Substitutions in a nanobody against a Moraxella DUF2147 protein

The target is a DUF2147 domain-containing protein from Moraxella, and the binder is a nanobody (VHH) of 117 residues.

Target sequence: MRLMTKFIAATAGLTLASMAFAADPIVGNWQMSENGQPKAVVKITESGGKFSGVVISGQTEKAKQYVGKTVILNAENLGGGKYKGKAKDPRWGIIPAVNADITLNGNKLTLKTLKGSQVLTRK

Starting nanobody: EVQLVESGGGLVQPGGSLTLSCAASGFTVSDADMAWYRQAPGKKRELVAFIFDNGNTIYMDSVKGRFTISRDNAKNSVYLQMNSLRAEDTAVYYCAAAETETGSVSWGQGTLVTVSS

Computed backbone of the complex, before any changes:
Amino acid sequence: MRLMTKFIAATAGLTLASMAFAADPIVGNWQMSENGQPKAVVKITESGGKFSGVVISGQTEKAKQYVGKTVILNAENLGGGKYKGKAKDPRWGIIPAVNADITLNGNKLTLKTLKGSQVLTRK
Amino acid sequence: EVQLVESGGGLVQPGGSLTLSCAASGFTVSDADMAWYRQAPGKKRELVAFIFDNGNTIYMDSVKGRFTISRDNAKNSVYLQMNSLRAEDTAVYYCAAAETETGSVSWGQGTLVTVSS
């Protein structure tokens, strides 16, 4: 009487180390406009689980003076396309950092502060 | 030409009160963010109080409840009411404006406040 036992060797070719982690959708270049006119491009990057935004170019002569200035600080992902952090106005030499509620919806980023709402679009 | 002229500084006892005034010309104060900054001897200039063009305000923690920023559009002026003054409030106080449409920033010449016995 012949007994056949089959062992199925499963080769686990997938590990968590082989998976690419997608960047947070807030990361990238964002066009800031005022009254329908392009003003500056803000680059948002991640470090230590938080996000910051820096002016990387200006379409106006005044905005060019602020290249290199941080305008979004210590933003944290709250889930559901919402973030919370601080915003700075680079026009002031001694800058008030204000609370900012940030909403990401596709290619639109809405920044809400005590000053009001500002919309940035993905470049 | 934009001008900001501060007045109302002076010598006051601890616990006293002062009202600083900032008269603006060359723009309308309701079309700007307005602020009071101060600089004590040997210190960096610091924000005291800020009023956005929409009327919302921000205060530094050490002046909350003691200082009030306000705006009078008819006089095109911004005020800082300072109550319960302390020696640490001794500084030159500066009015500043950032015009909403242009983003232009202007500073006044400053007014000295001395809080001393």

The site comprises two stretches of the target. One runs from helical R91 and W92 through a largely hydrophobic loop, G93 to P96, into V98 on a strand. The other is a loop that sets nonpolar L114 beside positively charged K115. Numbering is sequential along each chain, with no antibody scheme applied.

All structures and effects on binding described here are computed, and none is measured. Each mutant is compared with the parent sequence, the best design up to that point. From here on, residues belong to the nanobody unless assigned to the target.

1. N56D alters a CDR2 asparagine that rests against target L114 and hydrogen-bonds to its backbone. In essence, the substitution pushes predicted binding sharply downward. No reliable pose emerges. Aspartate has nearly the same shape but lacks the amide NH2, so the likely cost is a lost hydrogen-bond donor, together with a charge placed beside a leucine.

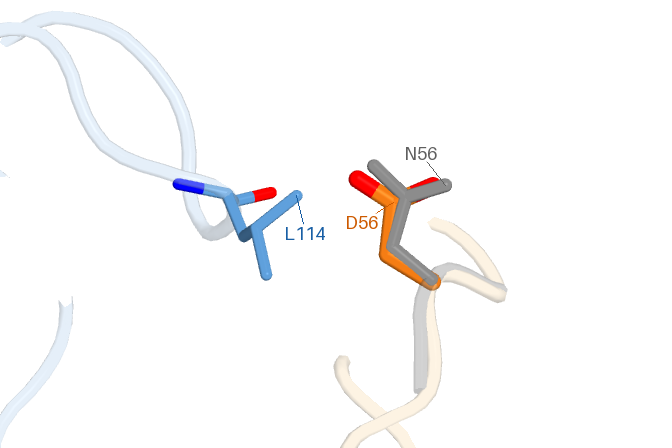
N56D is overlaid on the parent's pose near target L114, with the old side chain gray, the new one orange and the target residue blue. The close-ups each come from a single predicted structure, whose polar contacts are dashed; a bond that most other predictions lack is treated as absent in the text.

2. N56Y puts an aromatic ring in place of the same amide at target L114. Predicted affinity stands far below that of the parent sequence. Again the complex cannot be modelled with confidence. Tyrosine can donate a hydrogen bond, but probably reaches too far to reproduce this one.

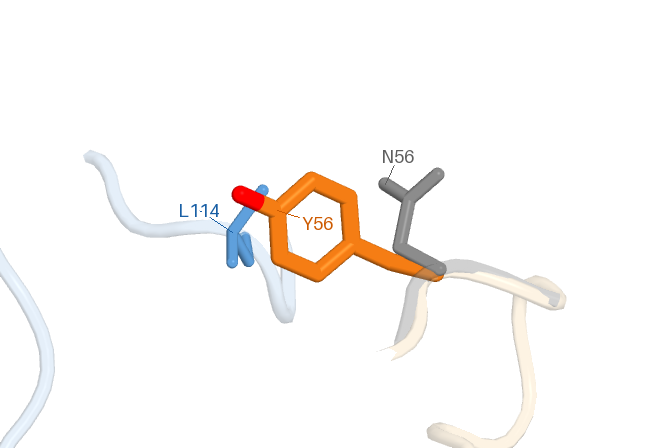
N56Y is overlaid on the parent's pose beside target L114.

3. V105E replaces a CDR3 valine lying against target R91. On this prediction, binding would be about the same, and the valine stays. The glutamate contacts target G93 and I94 and hydrogen-bonds to their backbone, while A96 leaves target W92. The gains and losses may cancel.

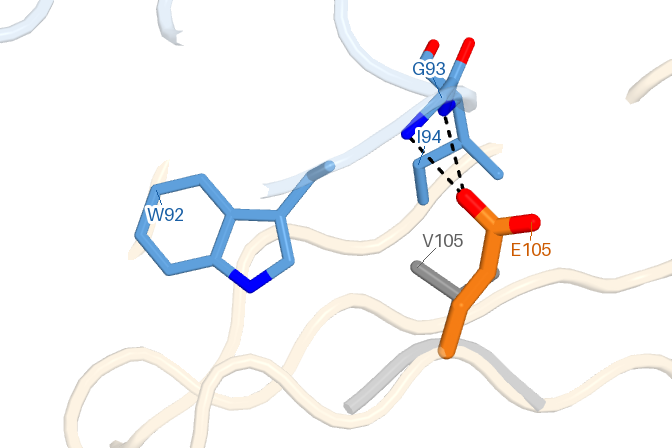
V105E is shown with target W92, G93 and I94, the parent overlaid on the mutant's pose.

4. A98V+T100I changes two CDR3 residues, an alanine against target W92 and a threonine that grazes target K115. In the model, the pair seems unfavorable to binding. The pose shifts, bringing binder V98, V105 and W107 onto target I94, while I100 stays peripheral. D33 loses its salt bridge to target R91 and A35 its contact with target W92. These losses may explain the result, but neither substitution can be blamed alone.

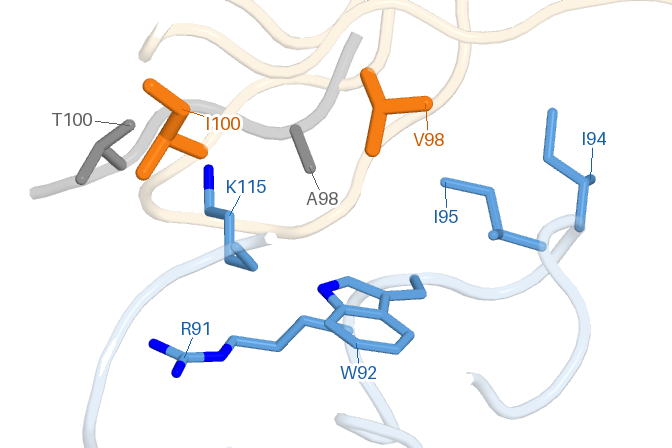
A98V+T100I is shown with target R91, W92, I94, I95 and K115.

5. D33L removes a CDR1 carboxylate that pairs with target R91 and K115 but also sits near the like charge of target D89. Against the parent sequence, it likely ties on predicted binding and is not kept. Leucine meets target W92 and I95, and F50 and F52 gain nonpolar contacts as A35, Y37 and R45 lose some. New packing and relief from repulsion plausibly offset the lost salt bridges.

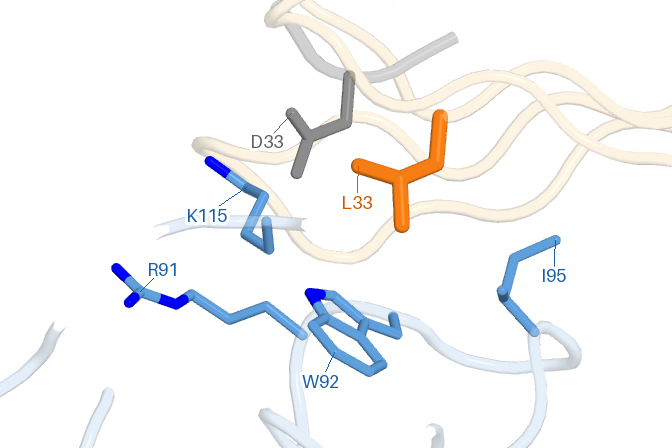
D33L is shown among target R91, W92, I95 and K115.

6. I58G deletes a CDR2 side chain that touches target V98 and L114. The substitution pushes computed binding upward, and this mutant becomes the parent sequence. Glycine makes no lasting contact, but the pose shifts: D33 meets target I95, A35 moves from target W92 to I94, and F50 reaches target L114. D33 also parts from target D89 and R91. Less bulk, or a freer backbone, may let the nanobody settle more favorably.

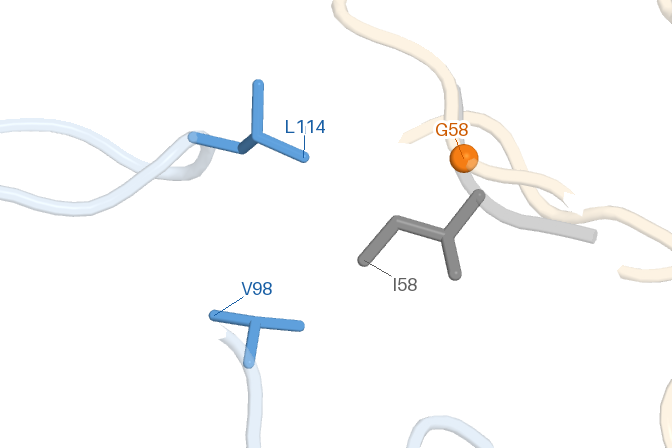
I58G is shown with target V98 and L114.

7. T100I, now alone, replaces the threonine at the fringe of target K115. Modelled affinity stands level with that of the parent sequence, which is retained. Isoleucine likewise only brushes the lysine, and F50 loses touch with target L114. The position appears too peripheral for added hydrophobicity to help.

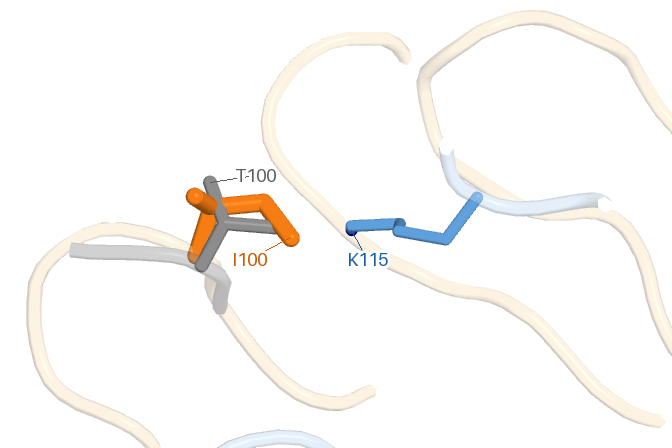
T100I is shown near target K115.

8. F52H alters a CDR2 ring that spans both stretches of the site, touching target W92, I95, L114 and K115. On this prediction, the substitution would make binding much weaker. No dependable pose is found. The smaller, more polar imidazole is probably a poor match for so broad a nonpolar surface.

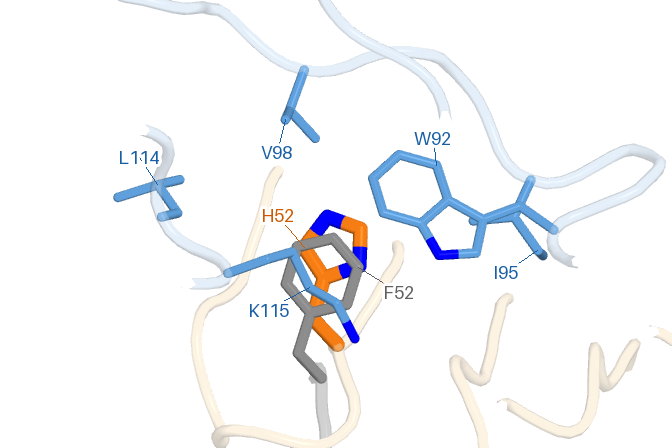
F52H is shown with target W92, I95, V98, L114 and K115.

9. V105T exchanges a methyl for a hydroxyl on the valine that now lies against target G93 and I94. It seems inconsequential for predicted binding and is not carried forward. Threonine keeps both contacts, presumably because it shares valine's branched shape, although A35 slips off target I94.

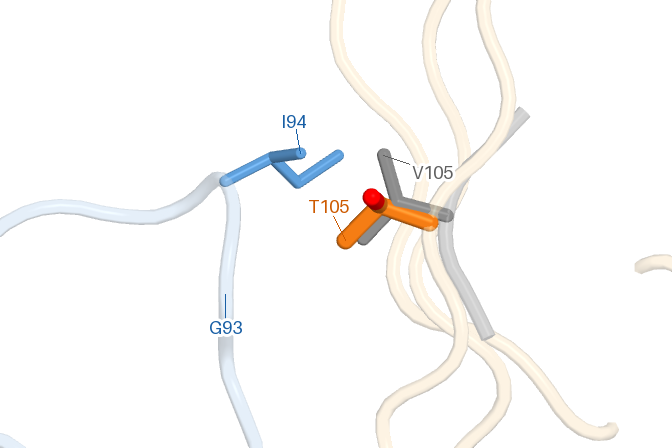
V105T is shown beside target G93 and I94.

10. A35V+N56W enlarges both a CDR1 alanine on target I94 and the asparagine bonded to the backbone of target L114. Against the parent sequence, the pair likely loses heavily on computed binding. V35 touches target I94 and I95, while A96 and A98 lose target I94. W56 still meets target L114, but without the hydrogen bond. That loss fits the earlier mutants at position 56, though crowding by V35 could contribute.

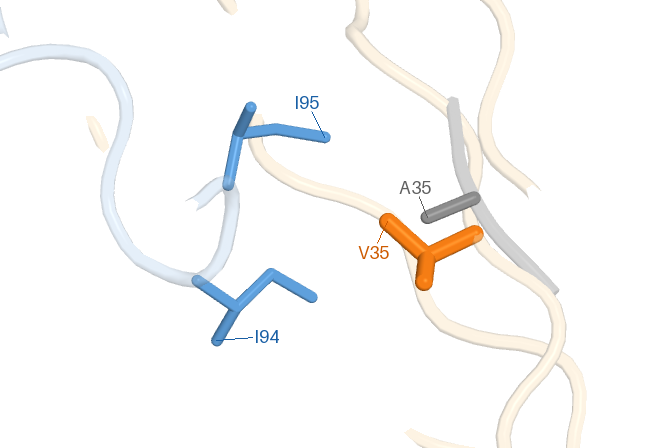
The A35V substitution is shown with target I94 and I95.

11. A98V, by itself, adds two methyl groups to an alanine now touching target I94. It moves predicted binding upward and joins the parent sequence. The valine contacts target W92, I94 and I95, and F50, F52 and W107 gain target P96, V98 and I94, respectively. A35 and A96 give up target I94, and F50 gives up target L114. Fuller coverage of the hydrophobic loop is the likely benefit. The contrast with mutant 4 may reflect the arrival of G58, the absence of I100, or both.

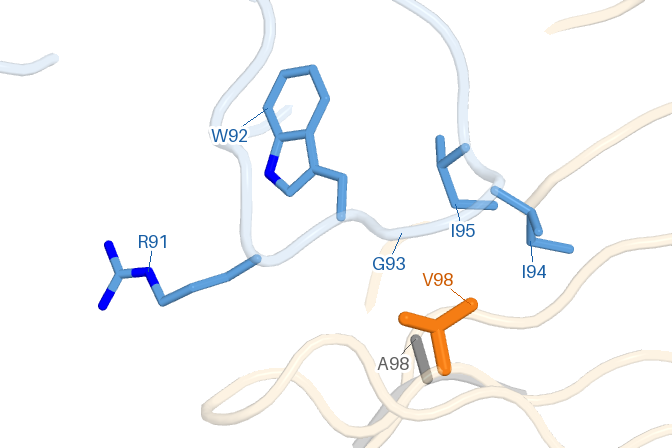
A98V is shown against target residues R91 through I95.

12. T102Y replaces a CDR3 threonine whose backbone hydrogen-bonds to target Y66. Expected affinity stands about level with that of the parent sequence, so the threonine remains. Tyrosine rests on target K62 instead, apparently trading one outlying interaction for another of similar worth.

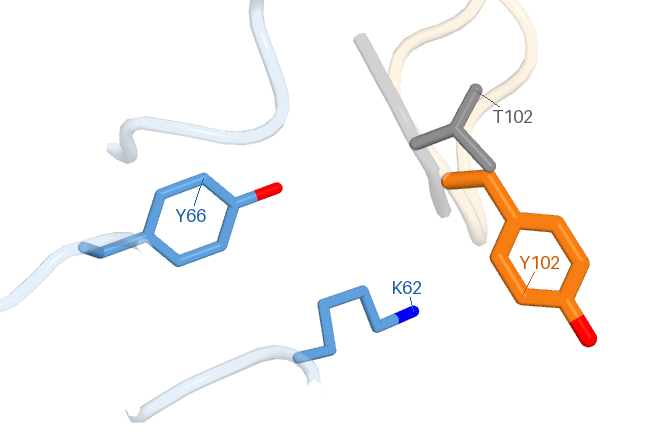
T102Y is shown with target K62 and Y66.

13. E99D+V105T shortens a CDR3 glutamate that scarcely reaches target R91 and gives a hydroxyl to position 105, on target I94. On this prediction, the pair would make binding stronger, and both substitutions enter the parent sequence. D99 remains marginal to target R91 and T105 stays on target I94, so the contacts do not explain the gain. V105T was neutral in an earlier background, but that does not establish E99D as the cause.

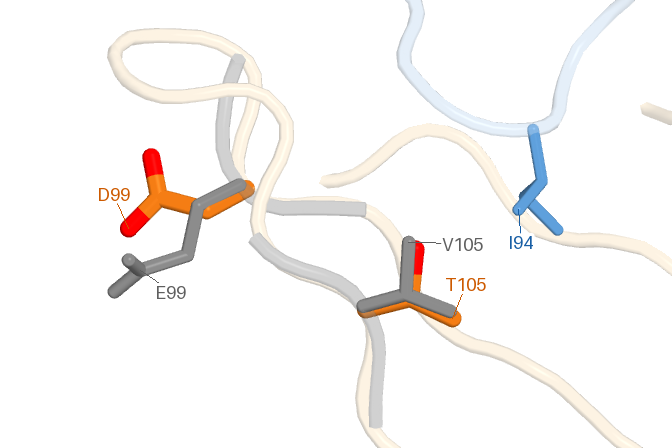
E99D+V105T is shown with target I94.

14. D53Y+T105R replaces a CDR2 aspartate salt-bridged to target K115 and the threonine on target I94. In the model, the combination seems strongly unfavorable to binding. Y53 and N54 lie against target K115, and R105 keeps contact with target I94. The lost charge pair is a plausible cause, but a long cationic side chain at the hydrophobic loop may also be costly.

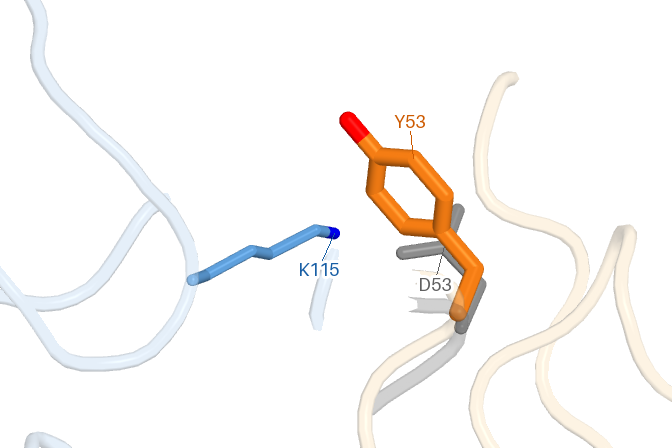
The D53Y substitution is shown beside target K115.

15. V98W puts an indole in place of the binder valine that rests on target I94 and I95. Against the parent sequence, it likely loses by a wide margin on predicted binding. Tryptophan touches the same residues, so the contacts alone give no reason. The space may suit valine better than alanine yet be too tight for a double ring.

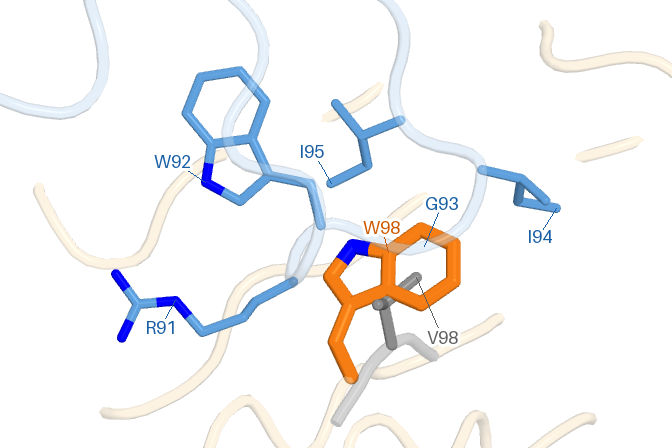
Binder V98W is shown against target residues R91 through I95.

16. A35L extends an alanine that now only skims target I94 and I95. The substitution pushes modelled binding downward. Leucine engages both isoleucines, but binder V98 loses target I95. Neighboring side chains seem to compete for this loop, as they may have done when V35 was introduced in mutant 10.

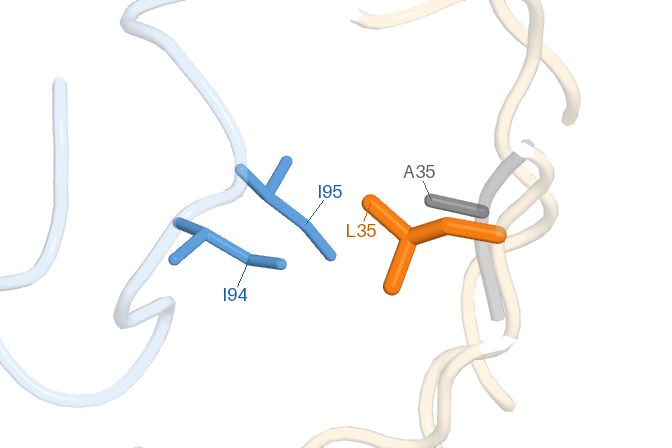
A35L is shown with target I94 and I95.

17. T57F changes a CDR2 threonine in glancing contact with target L114. Computed affinity stands level with that of the parent sequence, which is unchanged. The ring hardly reaches the leucine either, suggesting that this side chain lies mostly outside the interface.

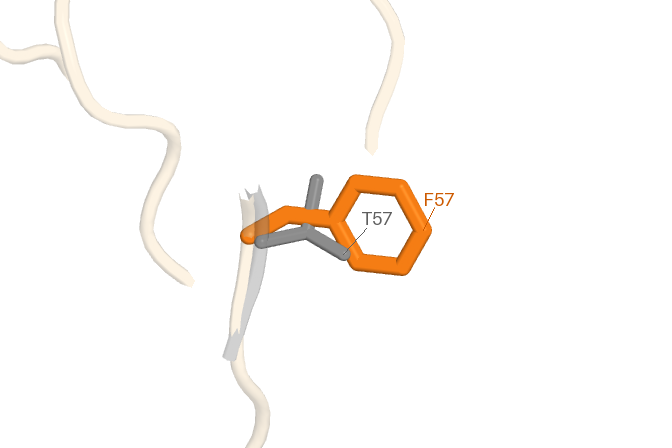
T57F is shown with no target residue close enough to draw.

18. F52L puts an aliphatic side chain in place of the ring that now touches target W92, I95, V98, L114 and K115. On this prediction, binding would be far weaker. Leucine retains only target L114 and K115, and F50 loses target V98. A new backbone hydrogen bond between G103 and target R91 does not compensate. Hydrophobicity alone appears insufficient without the reach of the ring.

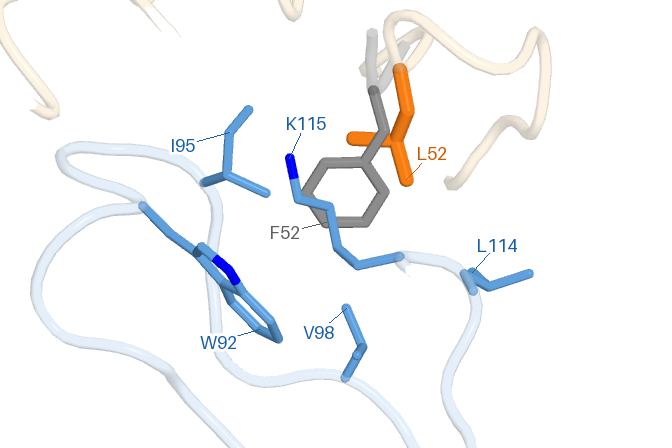
F52L is shown with target W92, I95, V98, L114 and K115.

19. F52E substitutes a carboxylate for the same ring, amid nonpolar target residues and beside target K115. It seems highly unfavorable to predicted binding. The model yields no trustworthy pose. Any attraction to the lysine is probably outweighed by burying a charge and losing the broad nonpolar face that histidine and leucine also fail to replace.

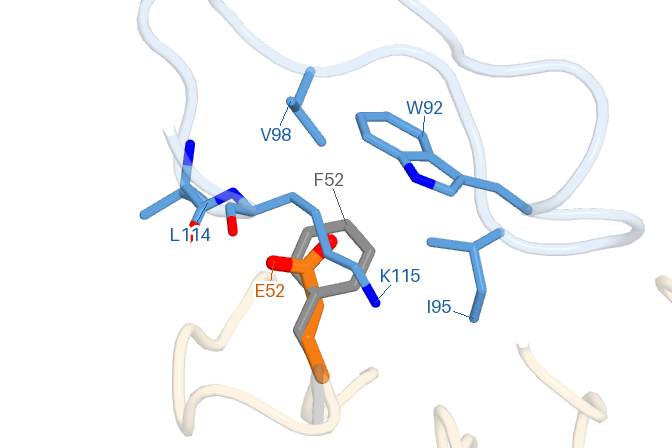
F52E is overlaid on the parent's pose with target W92, I95, V98, L114 and K115.

The best design is mutant 13, which carries I58G+A98V+E99D+V105T. It is predicted to bind far better than the starting nanobody, and its interface is modelled with confidence.

Final sequence: EVQLVESGGGLVQPGGSLTLSCAASGFTVSDADMAWYRQAPGKKRELVAFIFDNGNTGYMDSVKGRFTISRDNAKNSVYLQMNSLRAEDTAVYYCAAVDTETGSTSWGQGTLVTVSS

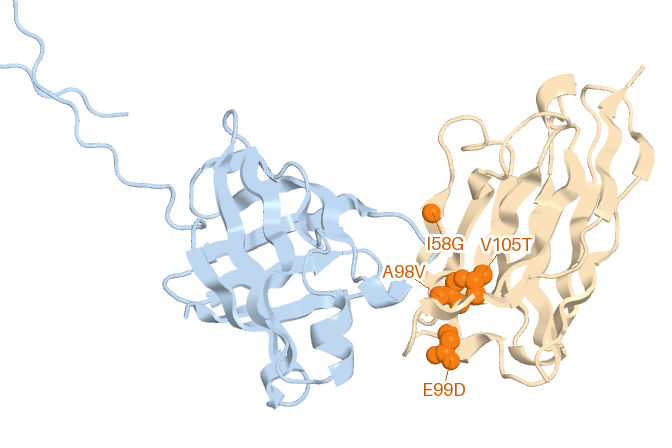
The final complex shows the target in pale blue, the nanobody in pale orange and the side chains that differ from the start as orange spheres.

The predictions favor a binder that covers the target's hydrophobic loop while making specific polar contacts at target L114 and K115. Phenylalanine at position 52 joins the two regions. Around it, F50 covers target I95, P96 and V98, framework L47 meets target P96, and framework Y37 touches target I94 and hydrogen-bonds to its backbone. Asparagines at 54 and 56 bond to the backbone of the other loop, and aspartates at 33 and 53 pair with target K115, although leucine is tolerated at 33 in the starting design.

Size matters as well. The models favor glycine over isoleucine at 58, alanine at 35 and, in that setting, valine at 98. They favor D99 and T105 as a pair, for no evident structural reason, and gain nothing from the larger side chains tried at 57, 100 and 102. They argue against replacing F52 or N56, against leucine at 35 or tryptophan at 98, and against giving up the D53 salt bridge while adding arginine at 105.